# Fitting a nanobody to ribosomal protein bL27

How can a binder cover greasy side chains when charged groups and exposed backbone lie among them? This site on bacterial large ribosomal subunit protein bL27 poses that problem: burying nonpolar surface is favorable, but polar groups pulled out of water need new partners.

Target sequence: MLLQLQIQLFASKKGAGSTRNGRDSHSKRLGAKLSDGQFAKAGAIIYRQRGTKIHPGFNVGRGGDDTLFAKMSGIIKFEKKHGRKKVSVYLQ

Starting nanobody: QVQLQESGGGLVQPGGSLRLSCAASGRISSIDASSWFRQAPGKEREFVAVANFEDGRTFYADSVQGRFTVSRDDAKNTVYLQMNSLKPEDTAVYYCAIVLRPSPGRYYMYWGQGTQVTVSA

The predicted pose of the binder on its target:
């Protein structure tokens, strides 16, 4: 179990090594957790927010704390449509 | 090839429980994630639950939160949807989806055939 968690973190290591952990700790808890064009596995967290700054689009759900998550695996697309920002997951 | 077989549905009284199974066979690795959807007669398919088995995160539709639980038995290549405190509104065909990662950076999603759950007095 612990080794599998370490392997997961290692497999996504492109995000590792951020040097701004101190002052930005609180601001890094909110915002995009995956980028436009990235693959999201089902259940992945896409965006953390307070309130609905970004709305859930196709195959994206909203958790109890307004966190946006992938309902299905696919490619992330951040969009602005009719004045509203949203994020969708499209099947590849 | 990977094949999914769903089972565990049926007729149940309100307040009862069912456990749906979604078994994968064929050339498979461990199951990375699972999603469940359902479709009631005359309605669009709706999201029920998702579990990411690598990090342990789960999310549920508001209508099932606290009553349904997704789990996995990796030795049997099977995912489960435990449904408790069932209501007539839960009547639907339930579809499972399983995410496999056969190689780094490549994910495939496979769907089951659907299984009927009927909740009636």
């Amino acid at each position: 179990m612990l080794l599998q968690l370490q392997i997961q973190l290692f497999a996504s290591k492109k995000g590792a090594g951020s040097t701004r952990n101190g002052r930005d700790s609180h601001s890094k808890r909110l915002g995009a957790k995956l980028s436009d064009g990235q693959f999201a596995k089902a259940g992945a967290i896409i965006y953390r927010q307070r309130g609905t700054k970004i709305h859930p689009g196709f195959n994206v759900g909203r958790g109890g704390d307004d966190t946006l998550f992938a309902k299905m695996s696919g490619i992330i697309k951040f969009e602005k449509k009719h004045g509203r920002k949203k994020v969708s997951v499209y099947l590849q | 090839q990977v094949q999914l077989q769903e089972s565990g549905g049926g007729l149940v009284q309100p307040g009862g429980s069912l456990r749906l199974s979604c078994a994968a066979s064929g050339r498979i690795s461990s199951i990375d994630a699972s999603s469940w959807f359902r479709q009631a007669p005359g309605k669009e398919r709706e999201f029920v639950a998702v579990a990411n088995f690598e990090d342990g995160r789960t999310f549920y539709a508001d209508s099932v939160q606290g009553r349904f639980t997704v789990s996995r038995d990796d030795a049997k290549n099977t995912v489960y949807l435990q449904m408790n405190s069932l209501k007539p509104e839960d009547t639907a065909v339930y579809y499972c989806a399983i995410v496999l990662r056969p190689s780094p950076g490549r994910y495939y999603m496979y769907w089951g055939q659907g299984t009927q759950v009927t909740v009636s007095a």

All structures and binding effects here are computed rather than measured, and may be mistaken. Numbering runs sequentially along each chain, with no antibody scheme. Replacements are always in the nanobody, whose binding loops are CDR1, CDR2 and CDR3.

## F59L + Y107F

Problem: F59 in CDR2 rests on target F69, and Y107 in CDR3 on target F39 and K41. Can one spare its ring and the other its hydroxyl?

Solution: The pair is predicted to be very harmful, leaving no reliable binding arrangement. Either loss could be responsible.

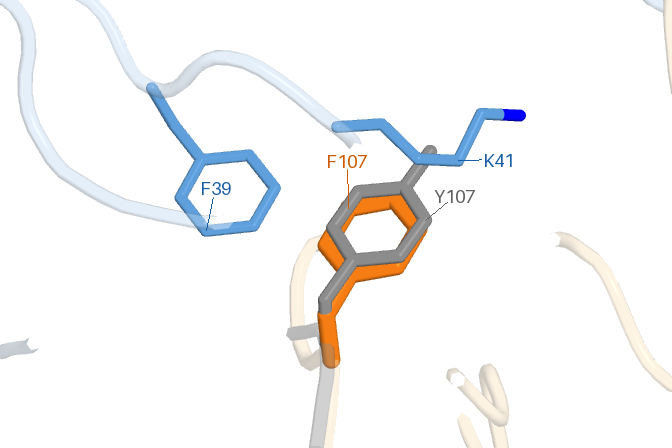
Y107F overlaid on the earlier pose by target F39 and K41, with the old side chain gray, the new orange and target residues blue. Dashes in these pictures mark polar contacts in a single prediction; the text counts only contacts that most of the models share.

## F59M + M109S

Problem: F59 touches target F69, while M109 in CDR3 lies against target M72 and S73. How do methionine and serine compare?

Solution: They are predicted to be harmful. M59 still meets target F69, but S109 only grazes target S73, suggesting that less surface is buried.

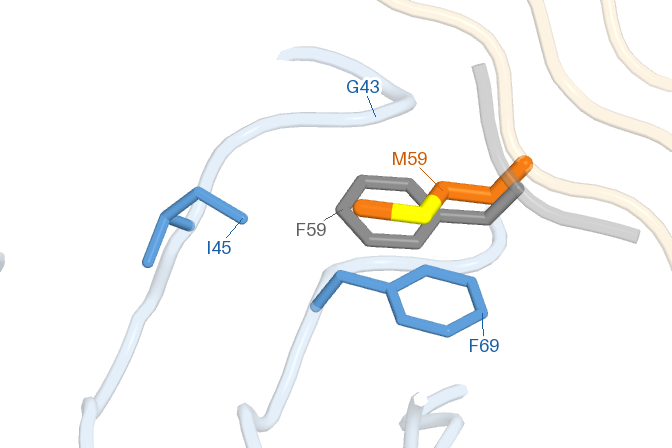
F59M beside target G43, I45 and F69.

## E54Q + F59N

Problem: In CDR2, E54 forms a salt bridge with target K41, and F59 covers target F69. What if both become neutral amides?

Solution: The predicted effect is very harmful, and the nanobody's placement becomes uncertain. Amides probably substitute poorly for the charge, the ring or both.

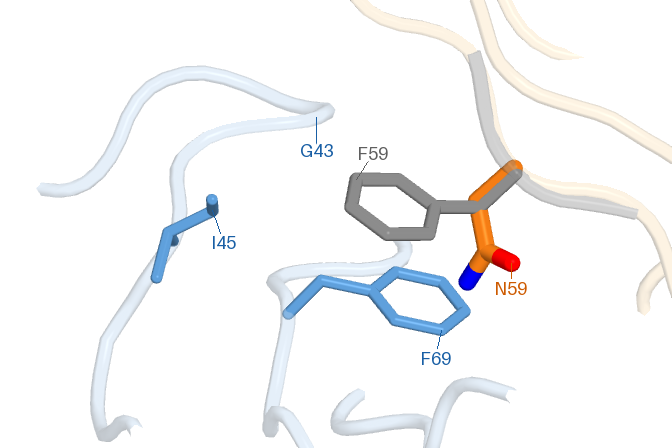
F59N superimposed on the earlier pose, near target G43, I45 and F69.

## E54K + F59L

Problem: What follows from reversing the charge facing target K41 while swapping the ring on target F69 for leucine?

Solution: This variant is predicted to be very harmful and yields no dependable complex. Repulsion between lysines may compound the loss of aromatic packing.

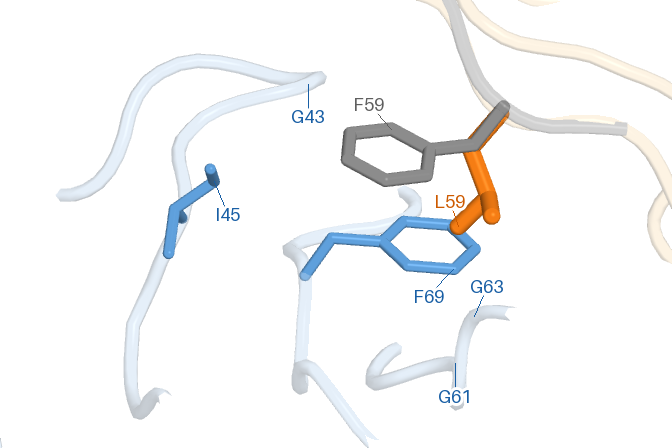
F59L on the earlier pose, with target G43, I45, G61, G63 and F69.

## R57E + M109E

Problem: R57 in CDR2 touches target I45 near the similarly positive target R48, and M109 contacts target M72 and S73. Do two glutamates suit these surroundings?

Solution: Together they are predicted to be helpful, and both carry forward. E57 keeps its contact with target I45 and forms a salt bridge with target R48. E109 hydrogen bonds to the side chain and backbone of target S73. Either new pairing could explain the gain.

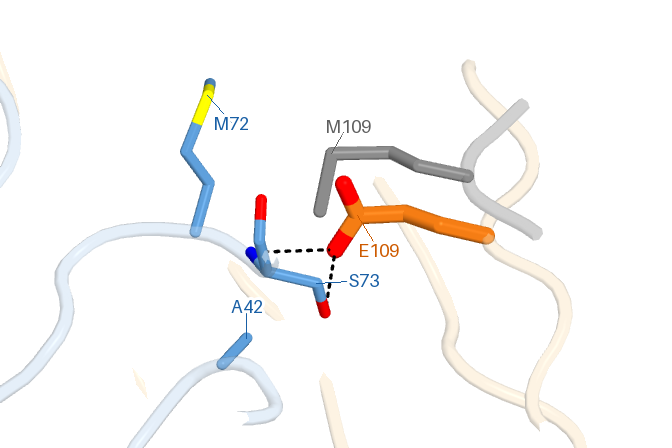
M109E beside target A42, M72 and S73.

## F59K + Y107S

Problem: In the best design so far, F59 touches target I45, G63, T67 and F69, and Y107 meets target F39 and K41. Can polar side chains replace both rings?

Solution: The exchange is predicted to be very harmful, with no settled placement. Lysine is costly to bury and serine covers little surface, so both may contribute.

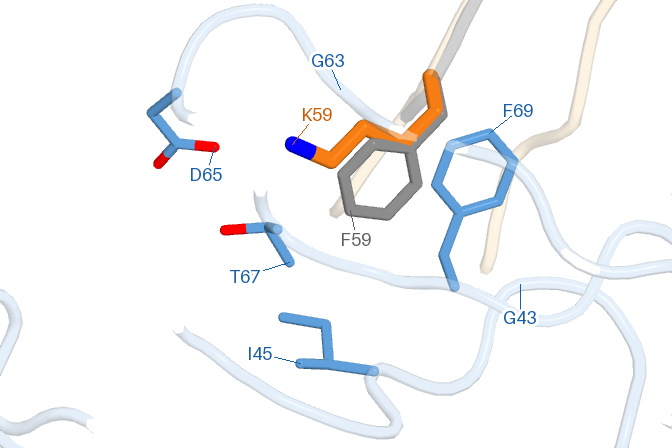
F59K on the earlier pose, amid target G43, I45, G63, D65, T67 and F69.

## S34A + R101Q + P102G + E109D

Problem: S34 in CDR1 and R101 and P102 in CDR3 lack steady target contacts, whereas E109 bonds to target S73. What happens when those three change and the acid shortens?

Solution: The combination is predicted to be harmful. The first three still lack steady contacts, and D109 holds the side chain of target S73 but not its backbone. The nanobody shifts, and its S35 and F37 lose their contacts with target K71. Shorter reach or a looser CDR3 may be the cause.

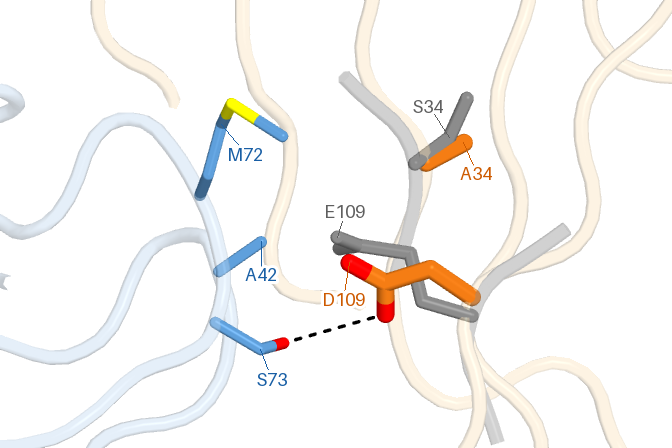
E109D and S34A with target A42, M72 and S73.

## F59I + E109L

Problem: F59 spans target I45, G63, T67 and F69, while E109 hydrogen bonds to target S73. How do branched hydrocarbons fare here?

Solution: They are predicted to be very harmful. I59 retains only target F69, and L109 trades hydrogen bonds for packing against target M72 and L91. The nanobody moves, separating N52 from target G43 and E57 from target I45 and R48. The new greasy contacts apparently cannot repay these losses.

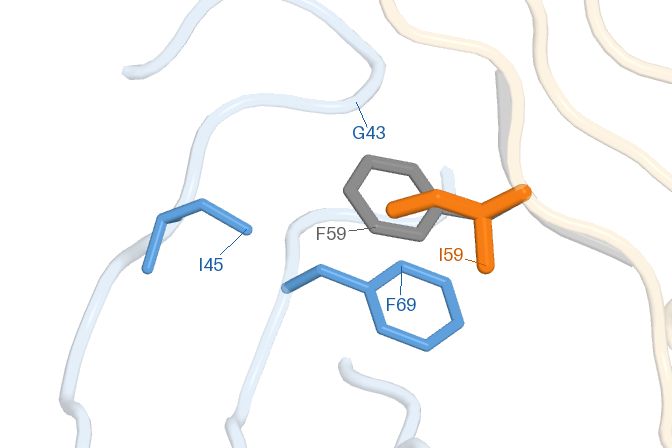
F59I near target G43, I45 and F69, with the old binder overlaid on the new pose.

## A33F + E54S + E57D + F59L

Problem: A33 in CDR1 brushes target A42, E54 and E57 pair with target K41 and R48, and F59 covers the patch around target F69. What if the first grows and the others shrink?

Solution: The result is predicted to be very harmful, without a credible docking arrangement. Crowding, weakened charge pairing and the missing ring are all possible causes.

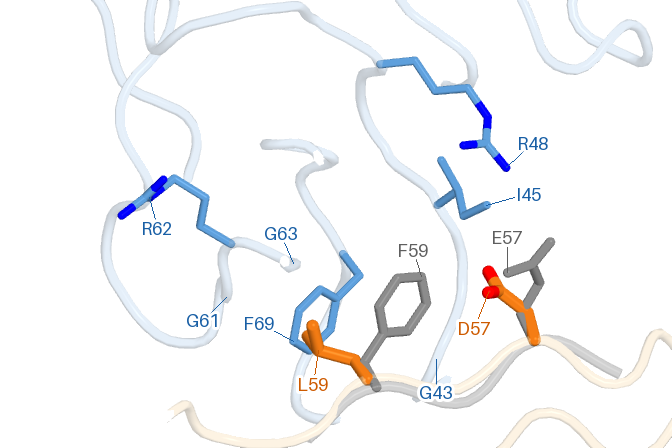
F59L and E57D on the earlier pose, near target residues including I45, R48 and F69.

## A33L + V50Y + N52W + F59V

Problem: A33 grazes target A42. In CDR2, V50 touches target A42, G43 and F69, N52 meets target G43 and bonds to target K41, and F59 lies over target F69 and its neighbors. Can three larger residues accompany a smaller one at 59?

Solution: This redistribution is predicted to be very harmful, and no clear complex emerges. The close approach to target A42 and G43 may leave little room for bulk.

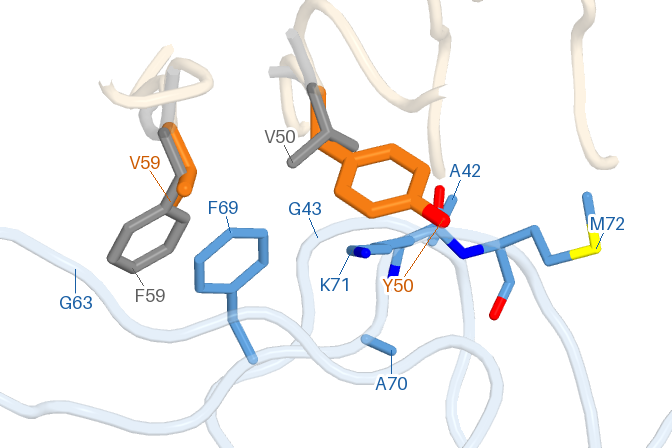
V50Y and F59V on the earlier pose, by target residues including A42, G43 and F69.

## S35D + Y107W

Problem: S35 in CDR1 hydrogen bonds to the backbone of target K71, and Y107 leans on target F39 and K41. What do an acid and a larger ring bring?

Solution: Their predicted effect is very harmful, leaving the binding geometry unresolved. Aspartate may bury an unpaired charge, or tryptophan may not fit.

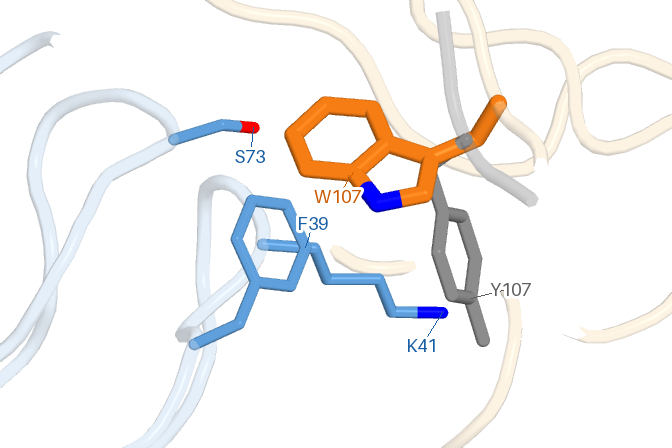
Y107W overlaid on the earlier pose, beside target F39, K41 and S73.

## E54D + V99L

Problem: E54 pairs with target K41, while V99 in CDR3 scarcely reaches target A42 and S73. What if the acid loses a carbon and the valine gains one?

Solution: This is predicted to be helpful and becomes the best design so far. D54 keeps the salt bridge, and L99 packs against target K41. As the nanobody resettles, A33 presses on target A42, N52 bonds to that residue's backbone, and Y107 bonds to target K41. A closer fit around the lysine plausibly explains the joint gain.

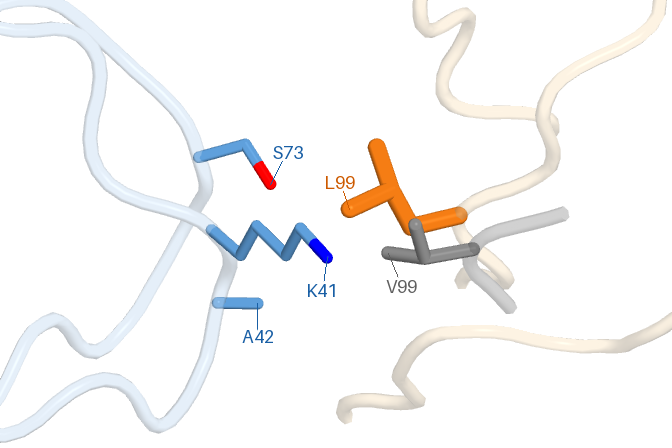
V99L beside target K41, A42 and S73.

## V50F + F59H

Problem: V50 contacts target A42, G43 and F69, and F59 contacts target I45 and F69. Does this patch suit phenylalanine and histidine?

Solution: The two are predicted to be very harmful, giving no trustworthy placement. F50 may crowd the target, while histidine offers a smaller, more polar ring.

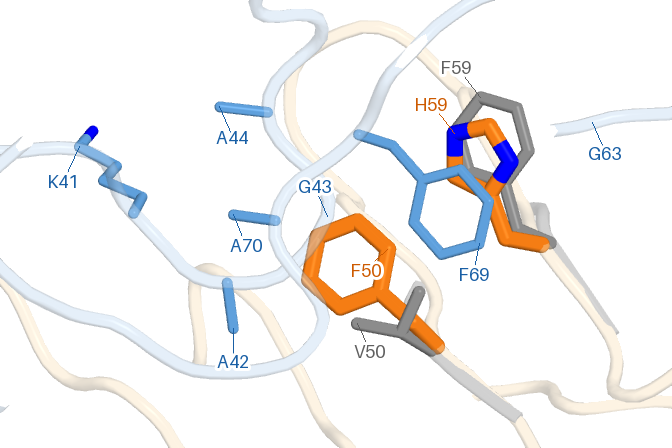
V50F and F59H on the earlier pose, facing target residues including A42, G43 and F69.

## S34A + L99D

Problem: S34 has no steady partner on the target, and L99 lies along target K41. How does an acid near that lysine fare, alongside alanine at 34?

Solution: The variant is predicted to be harmful. A34 makes no lasting contact, and D99 bonds to target S73 and the backbone of target A42 instead of pairing with the lysine. The nanobody shifts, and Y107 loses its hydrogen bond to target K41. The new bonds may not repay the cost of taking aspartate out of water.

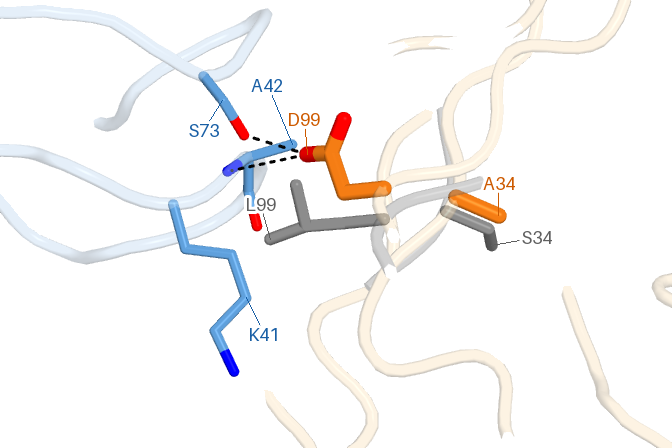
L99D and S34A with target K41, A42 and S73.

## G56R + E57R + P102L + Y108R

Problem: G56 in CDR2 and P102 and Y108 in CDR3 have no persistent target contacts, while E57 touches target I45 and pairs with target R48. What do three arginines and a leucine do?

Solution: They are predicted to be helpful, and all carry forward. R57 touches target I45 but again faces the like charge of target R48, and the other three gain no steady contacts. In the shifted complex, L99 adds target F39 and S73, while F59 leaves target I45. These contacts do not readily explain the gain, which might reflect altered loop shape.

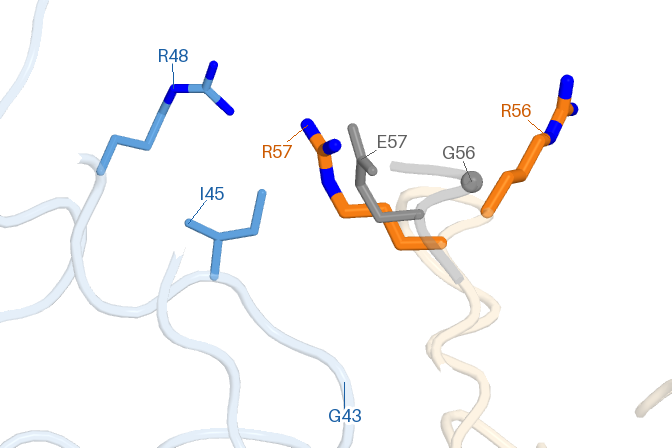
E57R and G56R near target G43, I45 and R48.

## D32N + D54N + L99I + Y107T

Problem: D32 in CDR1 and D54 now both form salt bridges with target K41. L99 touches target F39, K41 and S73, and Y107 packs against the first two and bonds to the lysine. Can amides, isoleucine and threonine take over?

Solution: The set is predicted to be very harmful, with no convincing bound arrangement. Disturbing so many partners of target K41 at once is a likely reason.

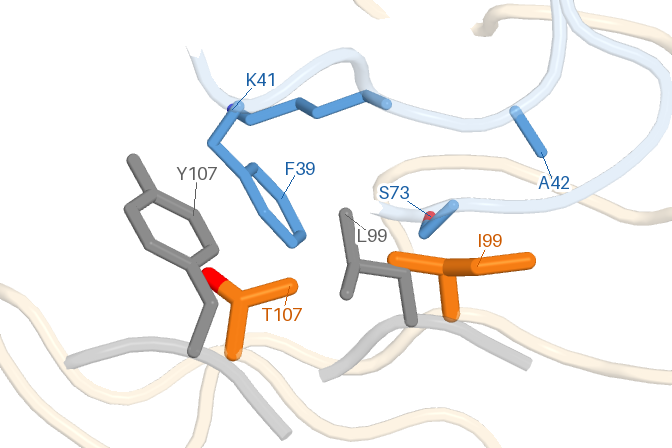
L99I and Y107T with target F39, K41, A42 and S73.

## D32W + A33I

Problem: D32 pairs with target K41, and A33 sits against target A42. What if both become larger and greasier?

Solution: Enlarging them is predicted to be very harmful, and the nanobody finds no definite position. The missing charge or crowding could account for this.

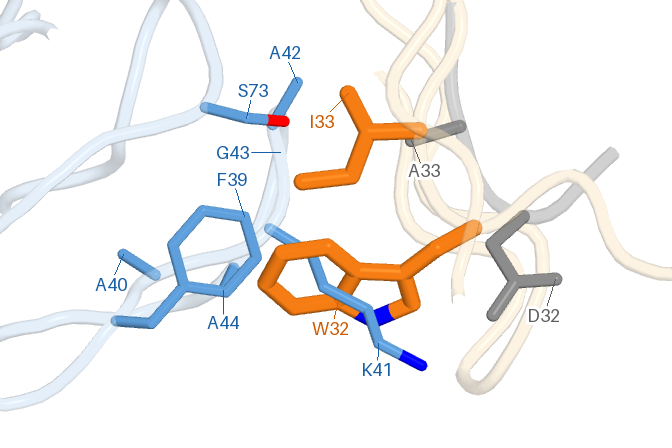
D32W and A33I on the earlier pose, by target residues including F39, K41 and A42.

## D54E + L99F

Problem: D54 pairs with target K41, and L99 contacts target F39, K41 and S73. How do a longer acid and an aromatic ring compare?

Solution: They are predicted to be harmful. E54 preserves the salt bridge, but F99 rests on target A42 and S73, giving up target F39 and K41. The ring may fit less well than leucine, although the acid's length could also matter.

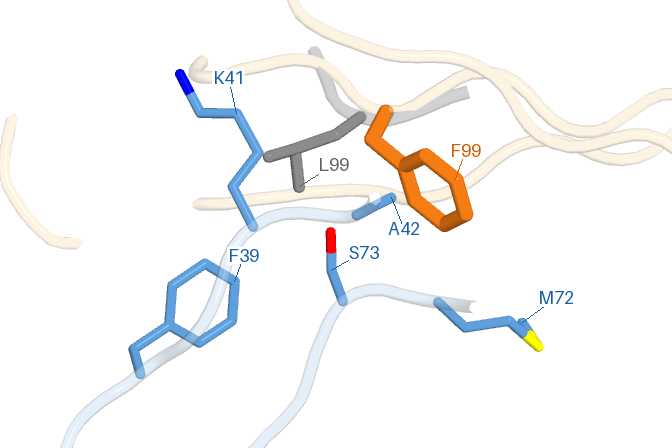
L99F among target F39, K41, A42, M72 and S73.

## The resulting design

The best design overall comes from G56R + E57R + P102L + Y108R and is predicted to be far better than the start. Its net replacements are E54D + G56R + V99L + P102L + Y108R + M109E.

Final sequence: QVQLQESGGGLVQPGGSLRLSCAASGRISSIDASSWFRQAPGKEREFVAVANFDDRRTFYADSVQGRFTVSRDDAKNTVYLQMNSLKPEDTAVYYCAILLRLSPGRYREYWGQGTQVTVSA

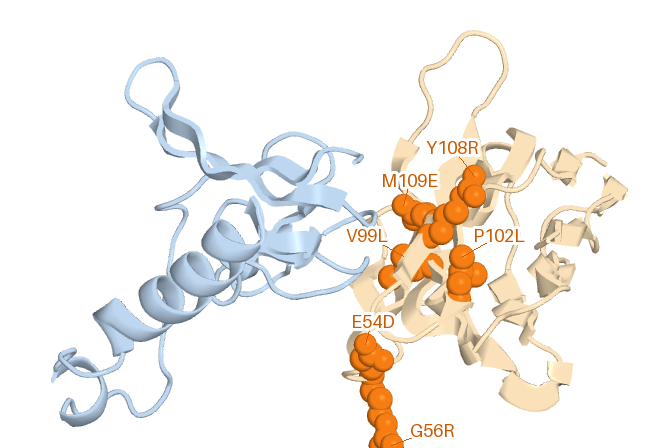
The final complex, with the target pale blue, the binder pale orange and side chains that differ from the start as orange spheres.

## What this target wants

The predictions favor surrounding target K41 with partners for both its charge and its hydrocarbon stem: aspartates at binder positions 32 and 54, leucine at 99 and tyrosine at 107. The last two also cover target F39.

They also favor phenylalanine at binder position 59 against target F69. Every variant replacing it fares worse, though none changes it alone. Compact binder residues A33, V50 and N52 fit against target A42 and G43, and binder S35 bonds to the backbone of target K71. The nanobody's framework aromatics F37, F47 and W111, never varied, cover target F69, K71 and M72.

Acids at binder positions 57 and 109 are predicted to help together, yet the final design lacks the bridge to target R48 and shows no steady contact for E109, so neither pairing appears essential. The predictions argue more clearly against adding bulk near target A42 and G43, removing the acids around target K41, or giving up the aromatic ring on target F69.